# Reviewing a nanobody against an Actinomadura Ig-like domain-containing protein

The binder covers a patch of β-strands and neighbouring loops on an Ig-like domain-containing protein from Actinomadura. The surface combines threonines and small nonpolar side chains with exposed prolines, glutamines and arginines.

Target sequence: MRSLTALFLLLCAACTSHDPPKAAQPKPGPCESGDVTLTARRGERPPPLCLTVGAVLRVVAEPSSRQPWSPLTSTDEQVLSCVSRPGSEGTITATCTARRPGRATVATVTAPFPGDPRGPAQFRWTRQIEVVAHGRA

Starting nanobody (VHH) sequence: QVQLQESGGGLVQAGGSLRLSCAASGSTGIILFVTWYRQAPGKQREWVATMDFNGKTNYASSVEGRFTLSRDNAKNTVYLQMNSLKPEDTAVYYCNLEVDGSDYWGQGTQVTVSS

Structure prediction before any mutation:
Amino acid sequence: MRSLTALFLLLCAACTSHDPPKAAQPKPGPCESGDVTLTARRGERPPPLCLTVGAVLRVVAEPSSRQPWSPLTSTDEQVLSCVSRPGSEGTITATCTARRPGRATVATVTAPFPGDPRGPAQFRWTRQIEVVAHGRA
Amino acid sequence: QVQLQESGGGLVQAGGSLRLSCAASGSTGIILFVTWYRQAPGKQREWVATMDFNGKTNYASSVEGRFTLSRDNAKNTVYLQMNSLKPEDTAVYYCNLEVDGSDYWGQGTQVTVSS
Repeated sequence: MRSLTALFLLLCAACTSHDPPKAAQPKPGPCESGDVTLTARRGERPPPLCLTVGAVLRVVAEPSSRQPWSPLTSTDEQVLSCVSRPGSEGTITATCTARRPGRATVATVTAPFPGDPRGPAQFRWTRQIEVVAHGRA
Repeated sequence: QVQLQESGGGLVQAGGSLRLSCAASGSTGIILFVTWYRQAPGKQREWVATMDFNGKTNYASSVEGRFTLSRDNAKNTVYLQMNSLKPEDTAVYYCNLEVDGSDYWGQGTQVTVSS
């Protein structure tokens, strides 16, 4: 004798919202094979950029006289090698060479704003870089 | 799927020390920036300290010389060493990690400094 028991699942109405939703990561556009120039602006996290091996990325940070930009760093110098130089008004110019396939993130940050203890008185700029062999379609 | 676990808070007498930890688990992302904030009851959240990818640190003037950031890349963990604690340091402390361009927040750890 089979008993059919209709089990009604009580859905818990308790909402646990822990976090703001994470922003969706944009997909990279077509891979760049030549020279690419970007402007780094305060607080930007632009979508990933795809480069082919041998491409040159130049990053010019916007002026920031009171909070100069630090040198641009790469998380993997074997994939993407960067050299920075300071400019006038707290800007930097960085030249990055795509050396071999892989991923690297480039990042810089302004100096702290003096006398403002209420928040990080600094601004960041970061960008993920994918390097591929030959011009990936 | 980076998940943060903060620890090391508690009750301590003025002049004492605590070490806060912020451990990241999940994917193999690289920590680019570490920032600690704190929020005392009835006050706005305030910045405490930041470390960048190269290990360069910056501190709020109220904590400079007393607090030290460090990191252990093998454990994917960052630390805030807090020495010479004052009652004014009483707050919930939050870590923020930027991993591969995305921000992650801990839930906070309470630090209470008795006079």

Numbering runs sequentially along each chain and follows no antibody scheme. All structures and binding outcomes described here are computed predictions, not measurements.

At the start, the binder's CDR1 lies across the strands, with F33 against target A107, V109 and R124. CDR2 reaches target T73, T75 and P112, while E98 and D103 in CDR3 pair with target R45 and R124.

## Step 1: D100Y/G101L

Two CDR3 residues become bulkier. D100 makes a backbone hydrogen bond to target Q128, and G101 grazes target R45 and T126.

The pair is predicted to weaken binding sharply, so the starting design stays. No reliable pose emerges. The larger side chains may crowd or reshape the loop, but their effects cannot be separated.

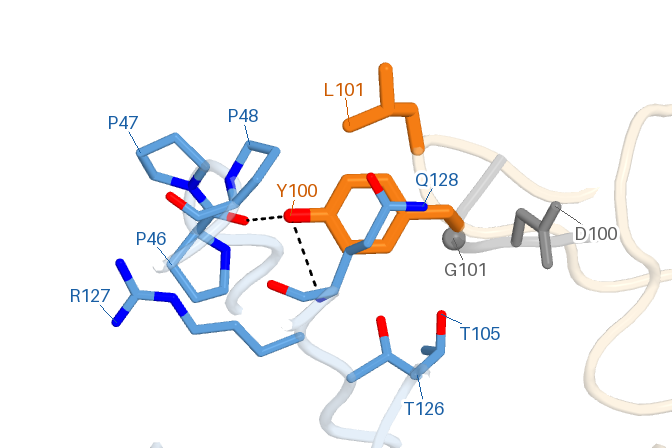
D100Y/G101L near target T105, T126 and Q128, with old side chains in gray, new ones in orange and target residues in blue. Only one of the repeated predictions is pictured each time, with dashes for its possible hydrogen bonds; the text counts only contacts that most of the models share.

## Step 2: T50I/N58Y

Both replacements fall in CDR2, where T50 lightly brushes target Q122 and N58 rests on target P112.

Together they are predicted to strengthen binding, making this the best design so far. I50 meets target P112, A121 and Q122, while Y58 stays on P112. In the binder's framework, Q44 reaches target R118, E46 meets P117, and W47 trades its G119 and P120 contacts for a backbone hydrogen bond to P117. Binder D103 loses its salt bridge to target R45. Fuller coverage of the proline-rich loop may explain the gain, though this step credits neither replacement alone.

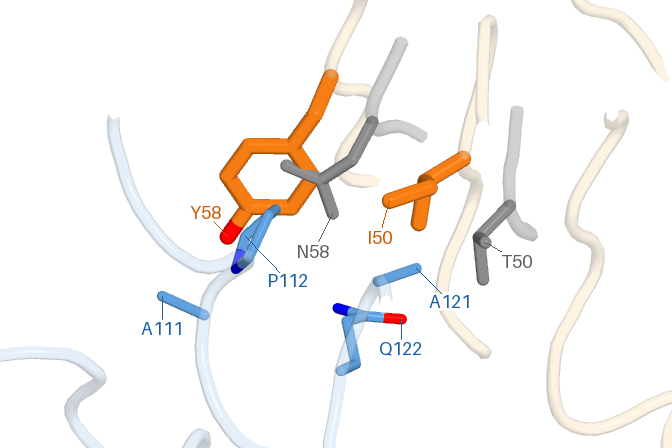
T50I/N58Y beside target P112, A121 and Q122.

## Step 3: D100P

Proline replaces D100, the CDR3 residue whose backbone hydrogen-bonds to target Q128.

Binding is predicted to weaken greatly, and T50I/N58Y remains the best design so far. The variant cannot be placed with confidence. Proline restricts the backbone, which may suit the loop poorly in this particular sequence.

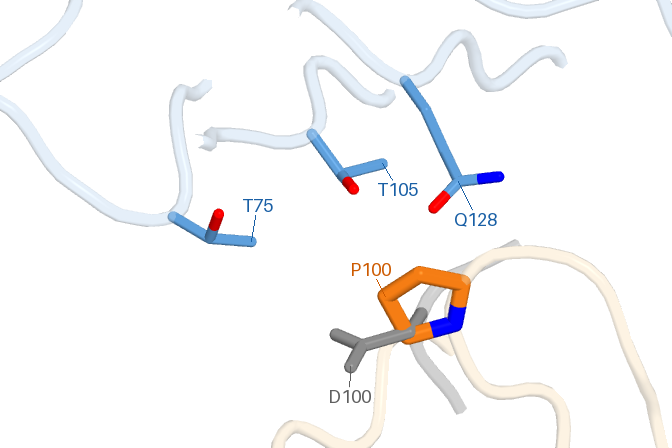
D100P with target T75, T105 and Q128.

## Step 4: L32V/F33Y

In CDR1, L32 skims target T75, T105, A107 and T126, while F33 sits against target A107, V109 and R124.

Although conservative, these replacements are predicted to weaken binding severely and are dropped. There is no dependable pose to inspect. Tyrosine's hydroxyl may fit badly on a largely nonpolar patch, or the shorter valine may lose its reach.

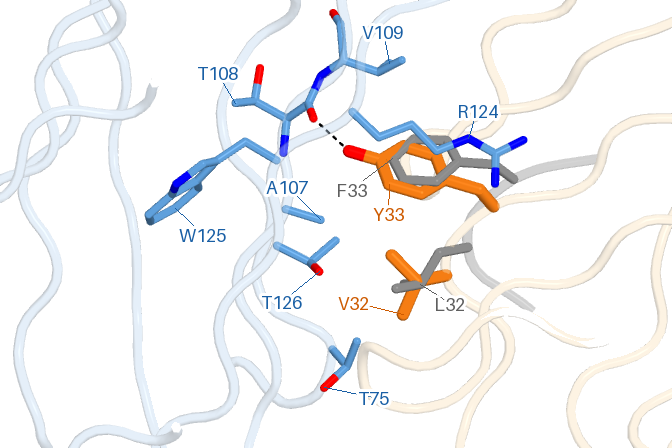
L32V/F33Y near target A107, V109, R124 and T126.

## Step 5: I50T

CDR2 position 50 returns to threonine, replacing the isoleucine that contacts target P112, A121 and Q122.

The reversal is predicted to strengthen binding and is carried forward. The pose shifts, and T50 both touches and hydrogen-bonds to target Q122. Binder Y58 adds target V109 and Q122, and binder L32 settles on T105, while E98 loses its packing against target R124. A small polar side chain probably suits the glutamine better. The best design so far now differs from the start only by N58Y, which isolates that replacement as beneficial.

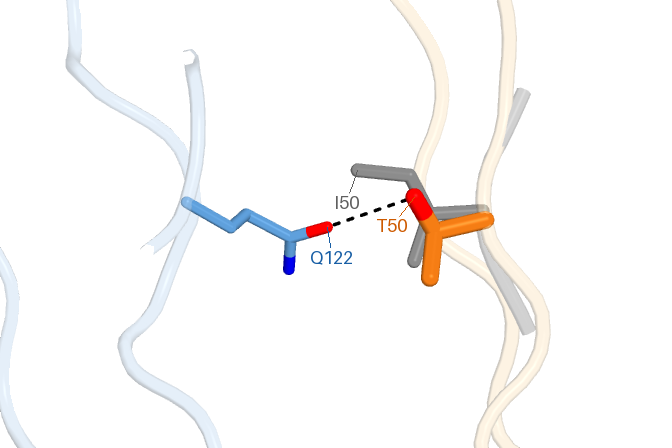
I50T beside target Q122, with the old binder overlaid on the new pose.

## Step 6: Y58D/V99Y

Y58 in CDR2 spans target V109, P112 and Q122, whereas V99 in CDR3 has no lasting contact with the target.

The prediction is for much weaker binding, and neither replacement is kept. In a shifted pose, D58 holds target P112 and hydrogen-bonds to Q122 but misses V109. Binder Y99 finds no stable partner, and F33 gains target T126. Losing the broad ring at position 58 is a plausible cause, though it is not isolated here.

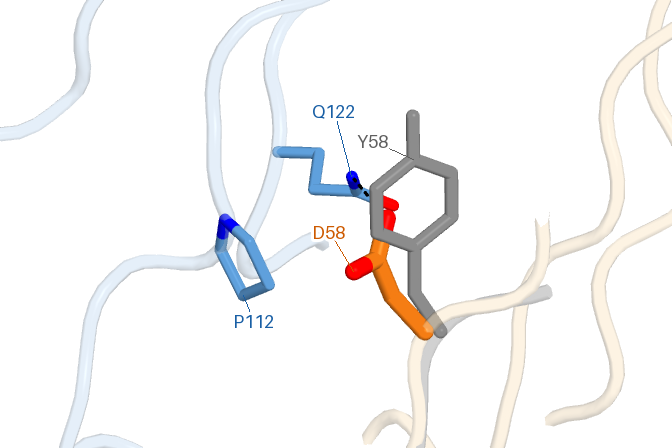
Y58D near target P112 and Q122, with the old binder overlaid on the new pose.

## Step 7: Y58N/E98G

Y58, lying across target V109, P112 and Q122, reverts to asparagine. Glycine replaces CDR3's E98, which forms salt bridges with target R45 and R124 and a hydrogen bond with T126.

This combination is predicted to weaken binding substantially and is set aside. The binder moves, leaving N58 only brushing target R118 and G98 without a steady contact. Binder L32, W47 and T50 also lose interactions with target T105, A121 and Q122, respectively. Removing both a ring and a charge likely loosens two parts of the interface at once.

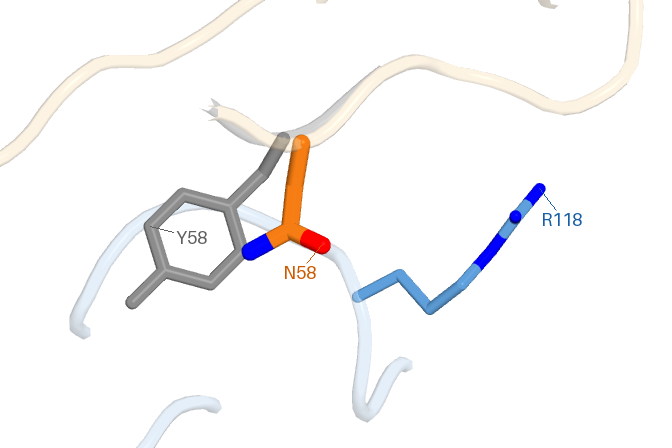
Y58N near target R118, with the old binder overlaid on the new pose.

## Step 8: F33I/E98D

Isoleucine replaces the CDR1 ring covering target A107, V109 and R124. Aspartate shortens the CDR3 acid that engages target R45, R124 and T126.

Predicted binding weakens sharply, so the N58Y design stands. No trustworthy pose is found. Keeping the hydrophobicity and charge is apparently insufficient, and ring shape, acid length or both may matter.

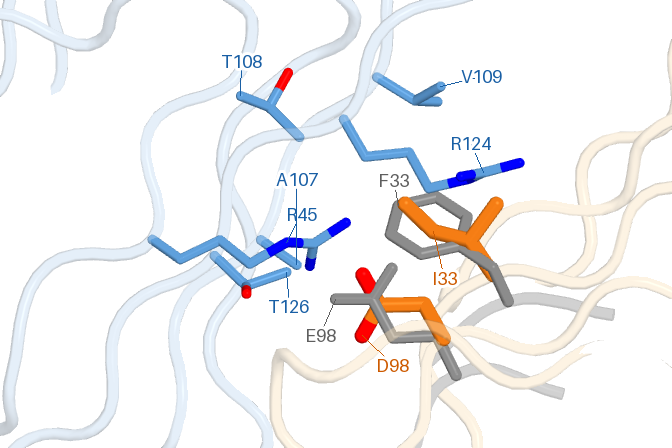
F33I/E98D with target R45, A107, V109, R124 and T126.

## Step 9: F33L/F53M

Two binder rings give way to nonaromatic side chains: F33 in CDR1, on target A107, V109 and R124, and F53 in CDR2, on target T75.

The replacements are predicted to weaken binding greatly, and both phenylalanines stay. The variant's placement is uncertain. Flat rings may cover this surface better than flexible chains, although either replacement could be responsible.

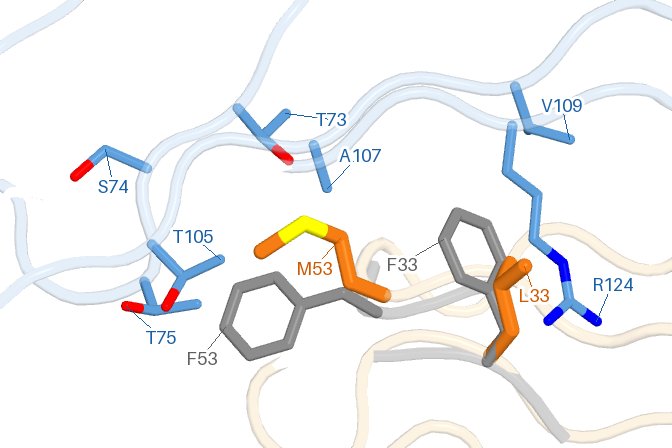
F33L/F53M overlaid on the earlier pose, near target T75, A107, V109 and R124.

## Step 10: D103Q

In the best design so far, CDR3's D103 forms salt bridges with target R45 and R124. Glutamine is longer and neutral.

This replacement is predicted to weaken binding and is not retained. The pose shifts, and Q103 makes only glancing contact with the two arginines. The likely cost is the negative charge that complements them.

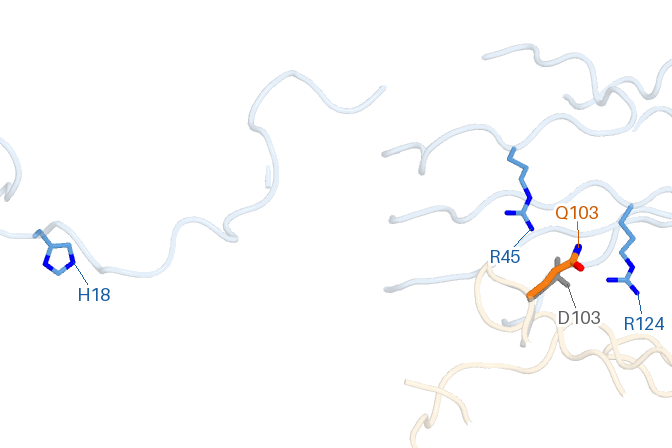
D103Q with target H18, R45 and R124.

## Step 11: Y58Q

Glutamine takes the place of the CDR2 tyrosine lying against target V109, P112 and Q122.

Binding is predicted to become far weaker, so Y58 stays. As the binder shifts, Q58 keeps target P112 and hydrogen-bonds to Q122, and binder E98 gains packing against target R124. The V109 contact disappears, suggesting that a hydrogen bond cannot make up for the ring's coverage.

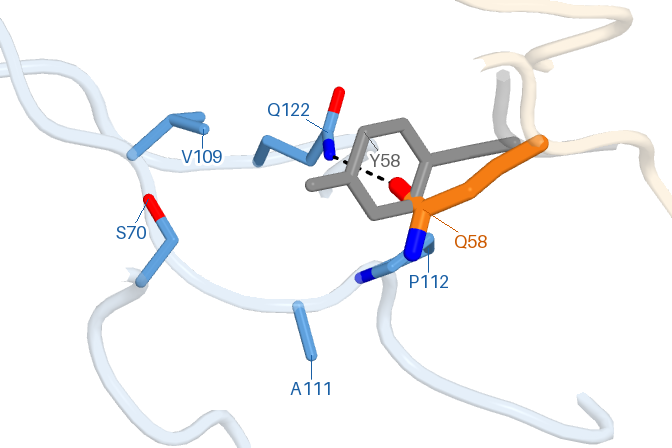
Y58Q among target S70, V109, P112 and Q122.

## Step 12: Y58L

The same tyrosine, with its contacts to target V109, P112 and Q122, now becomes nonpolar leucine.

Leucine is also predicted to weaken binding greatly and is discarded. In the altered pose, it retains only P112 of the three target partners. The position seems to need tyrosine's reach and shape more than hydrophobicity alone.

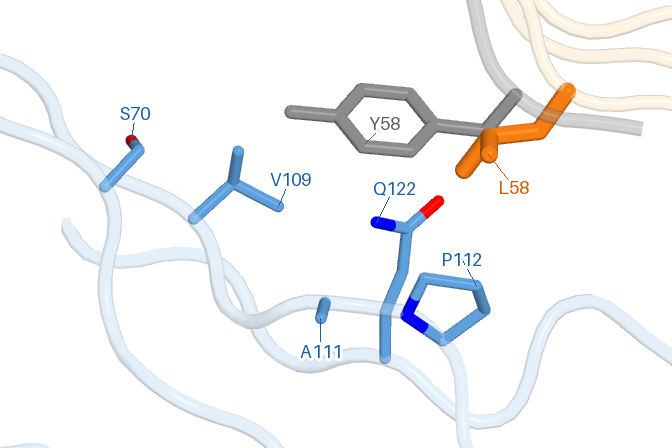
Y58L among target S70, V109, P112 and Q122.

## Step 13: G101I/Y104L

In CDR3, G101 hydrogen-bonds through its backbone to target R45, while Y104 has no persistent target contact.

Weaker binding is predicted, leaving the best design so far unchanged. Neither new side chain engages the target steadily, the backbone bond is gone, and binder D103 loses its salt bridge to target R124. Glycine may allow a loop shape that larger residues resist, but Y104L could also contribute.

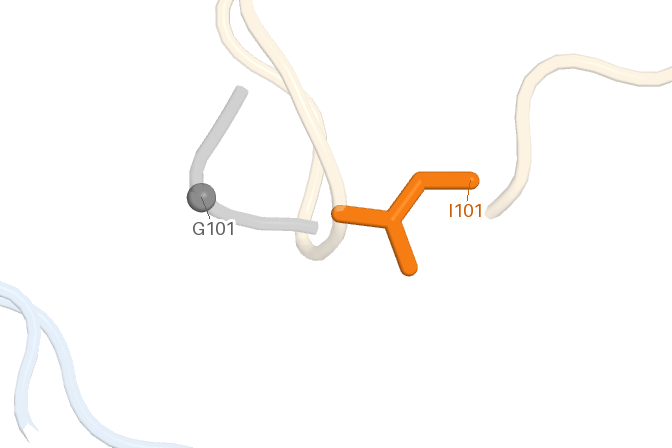
G101I with the old binder overlaid on the new pose and no target residue near enough to draw.

## Step 14: V99Y/D100P

These CDR3 replacements are adjacent. V99 makes no sustained target contact, and D100 has its backbone hydrogen bond to target Q128.

The pair is predicted to strengthen binding and joins N58Y in the best design so far. The pose shifts, P100 rests against target Q128, and Y99 has no steady target partner. Binder D103 loses its bridge to target R124, so that bridge appears dispensable here.

Both replacements appear in earlier losing variants: V99Y alongside Y58D, and D100P in a design carrying I50 and V99. Tyrosine and proline may shape the loop favorably together, or position 50 may make the difference. The contacts do not settle this.

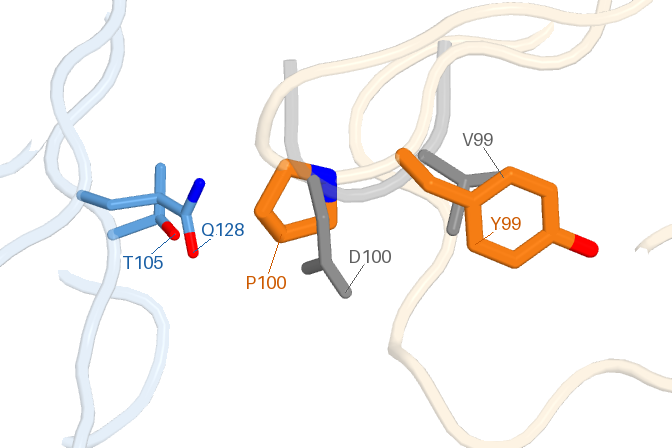
V99Y/D100P near target T105 and Q128.

## Step 15: L32N/Y58R

Asparagine replaces CDR1's L32, which lies on target T105 and T126. Arginine replaces CDR2's Y58, which covers target V109, P112 and Q122.

These changes are predicted to weaken binding severely, and neither is adopted. No convincing pose results. Nonpolar contact may be lost at both sites, and an added positive charge may be unwelcome near the target's arginines.

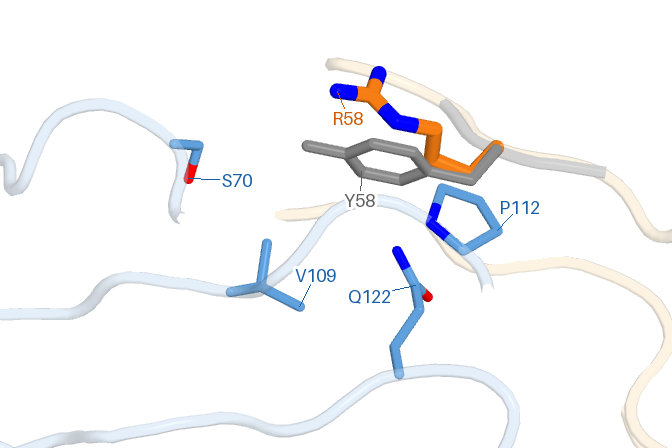
Y58R overlaid on the earlier pose, near target S70, V109, P112 and Q122.

## The final design: N58Y/V99Y/D100P

The best design overall comes from step 14. It is predicted to bind far more strongly than the start, and its interface is modelled with confidence.

Final sequence: QVQLQESGGGLVQAGGSLRLSCAASGSTGIILFVTWYRQAPGKQREWVATMDFNGKTYYASSVEGRFTLSRDNAKNTVYLQMNSLKPEDTAVYYCNLEYPGSDYWGQGTQVTVSS

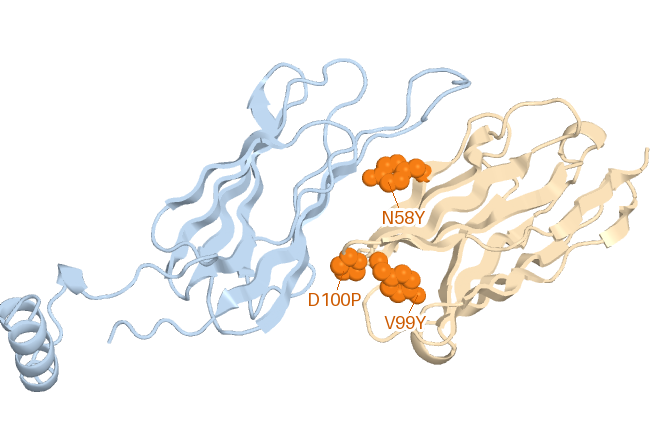
The final complex, with the target in pale blue, the binder in pale orange and the N58Y/V99Y/D100P side chains as orange spheres.

## What this target wants from a binder

The predictions most clearly favor tyrosine at binder position 58, spanning target V109, P112 and Q122. Alongside it, they prefer threonine to isoleucine at position 50, where it hydrogen-bonds to target Q122.

They also favor acids facing target R45 and R124. In the final binder, E98 pairs with both and D103 with R45, although only D103 is tested alone. Nonpolar coverage comes from binder L32 on target T105 and T126, F33 on A107, V109 and R124, and F53 on T73 to T75. Support for keeping these three comes only from paired replacements. In CDR3, Y99 and P100 are favored together, with G101 retained.

The changes to avoid, on these predictions, are removing the interface's aromatic rings, neutralizing its acids and putting bulk at position 101.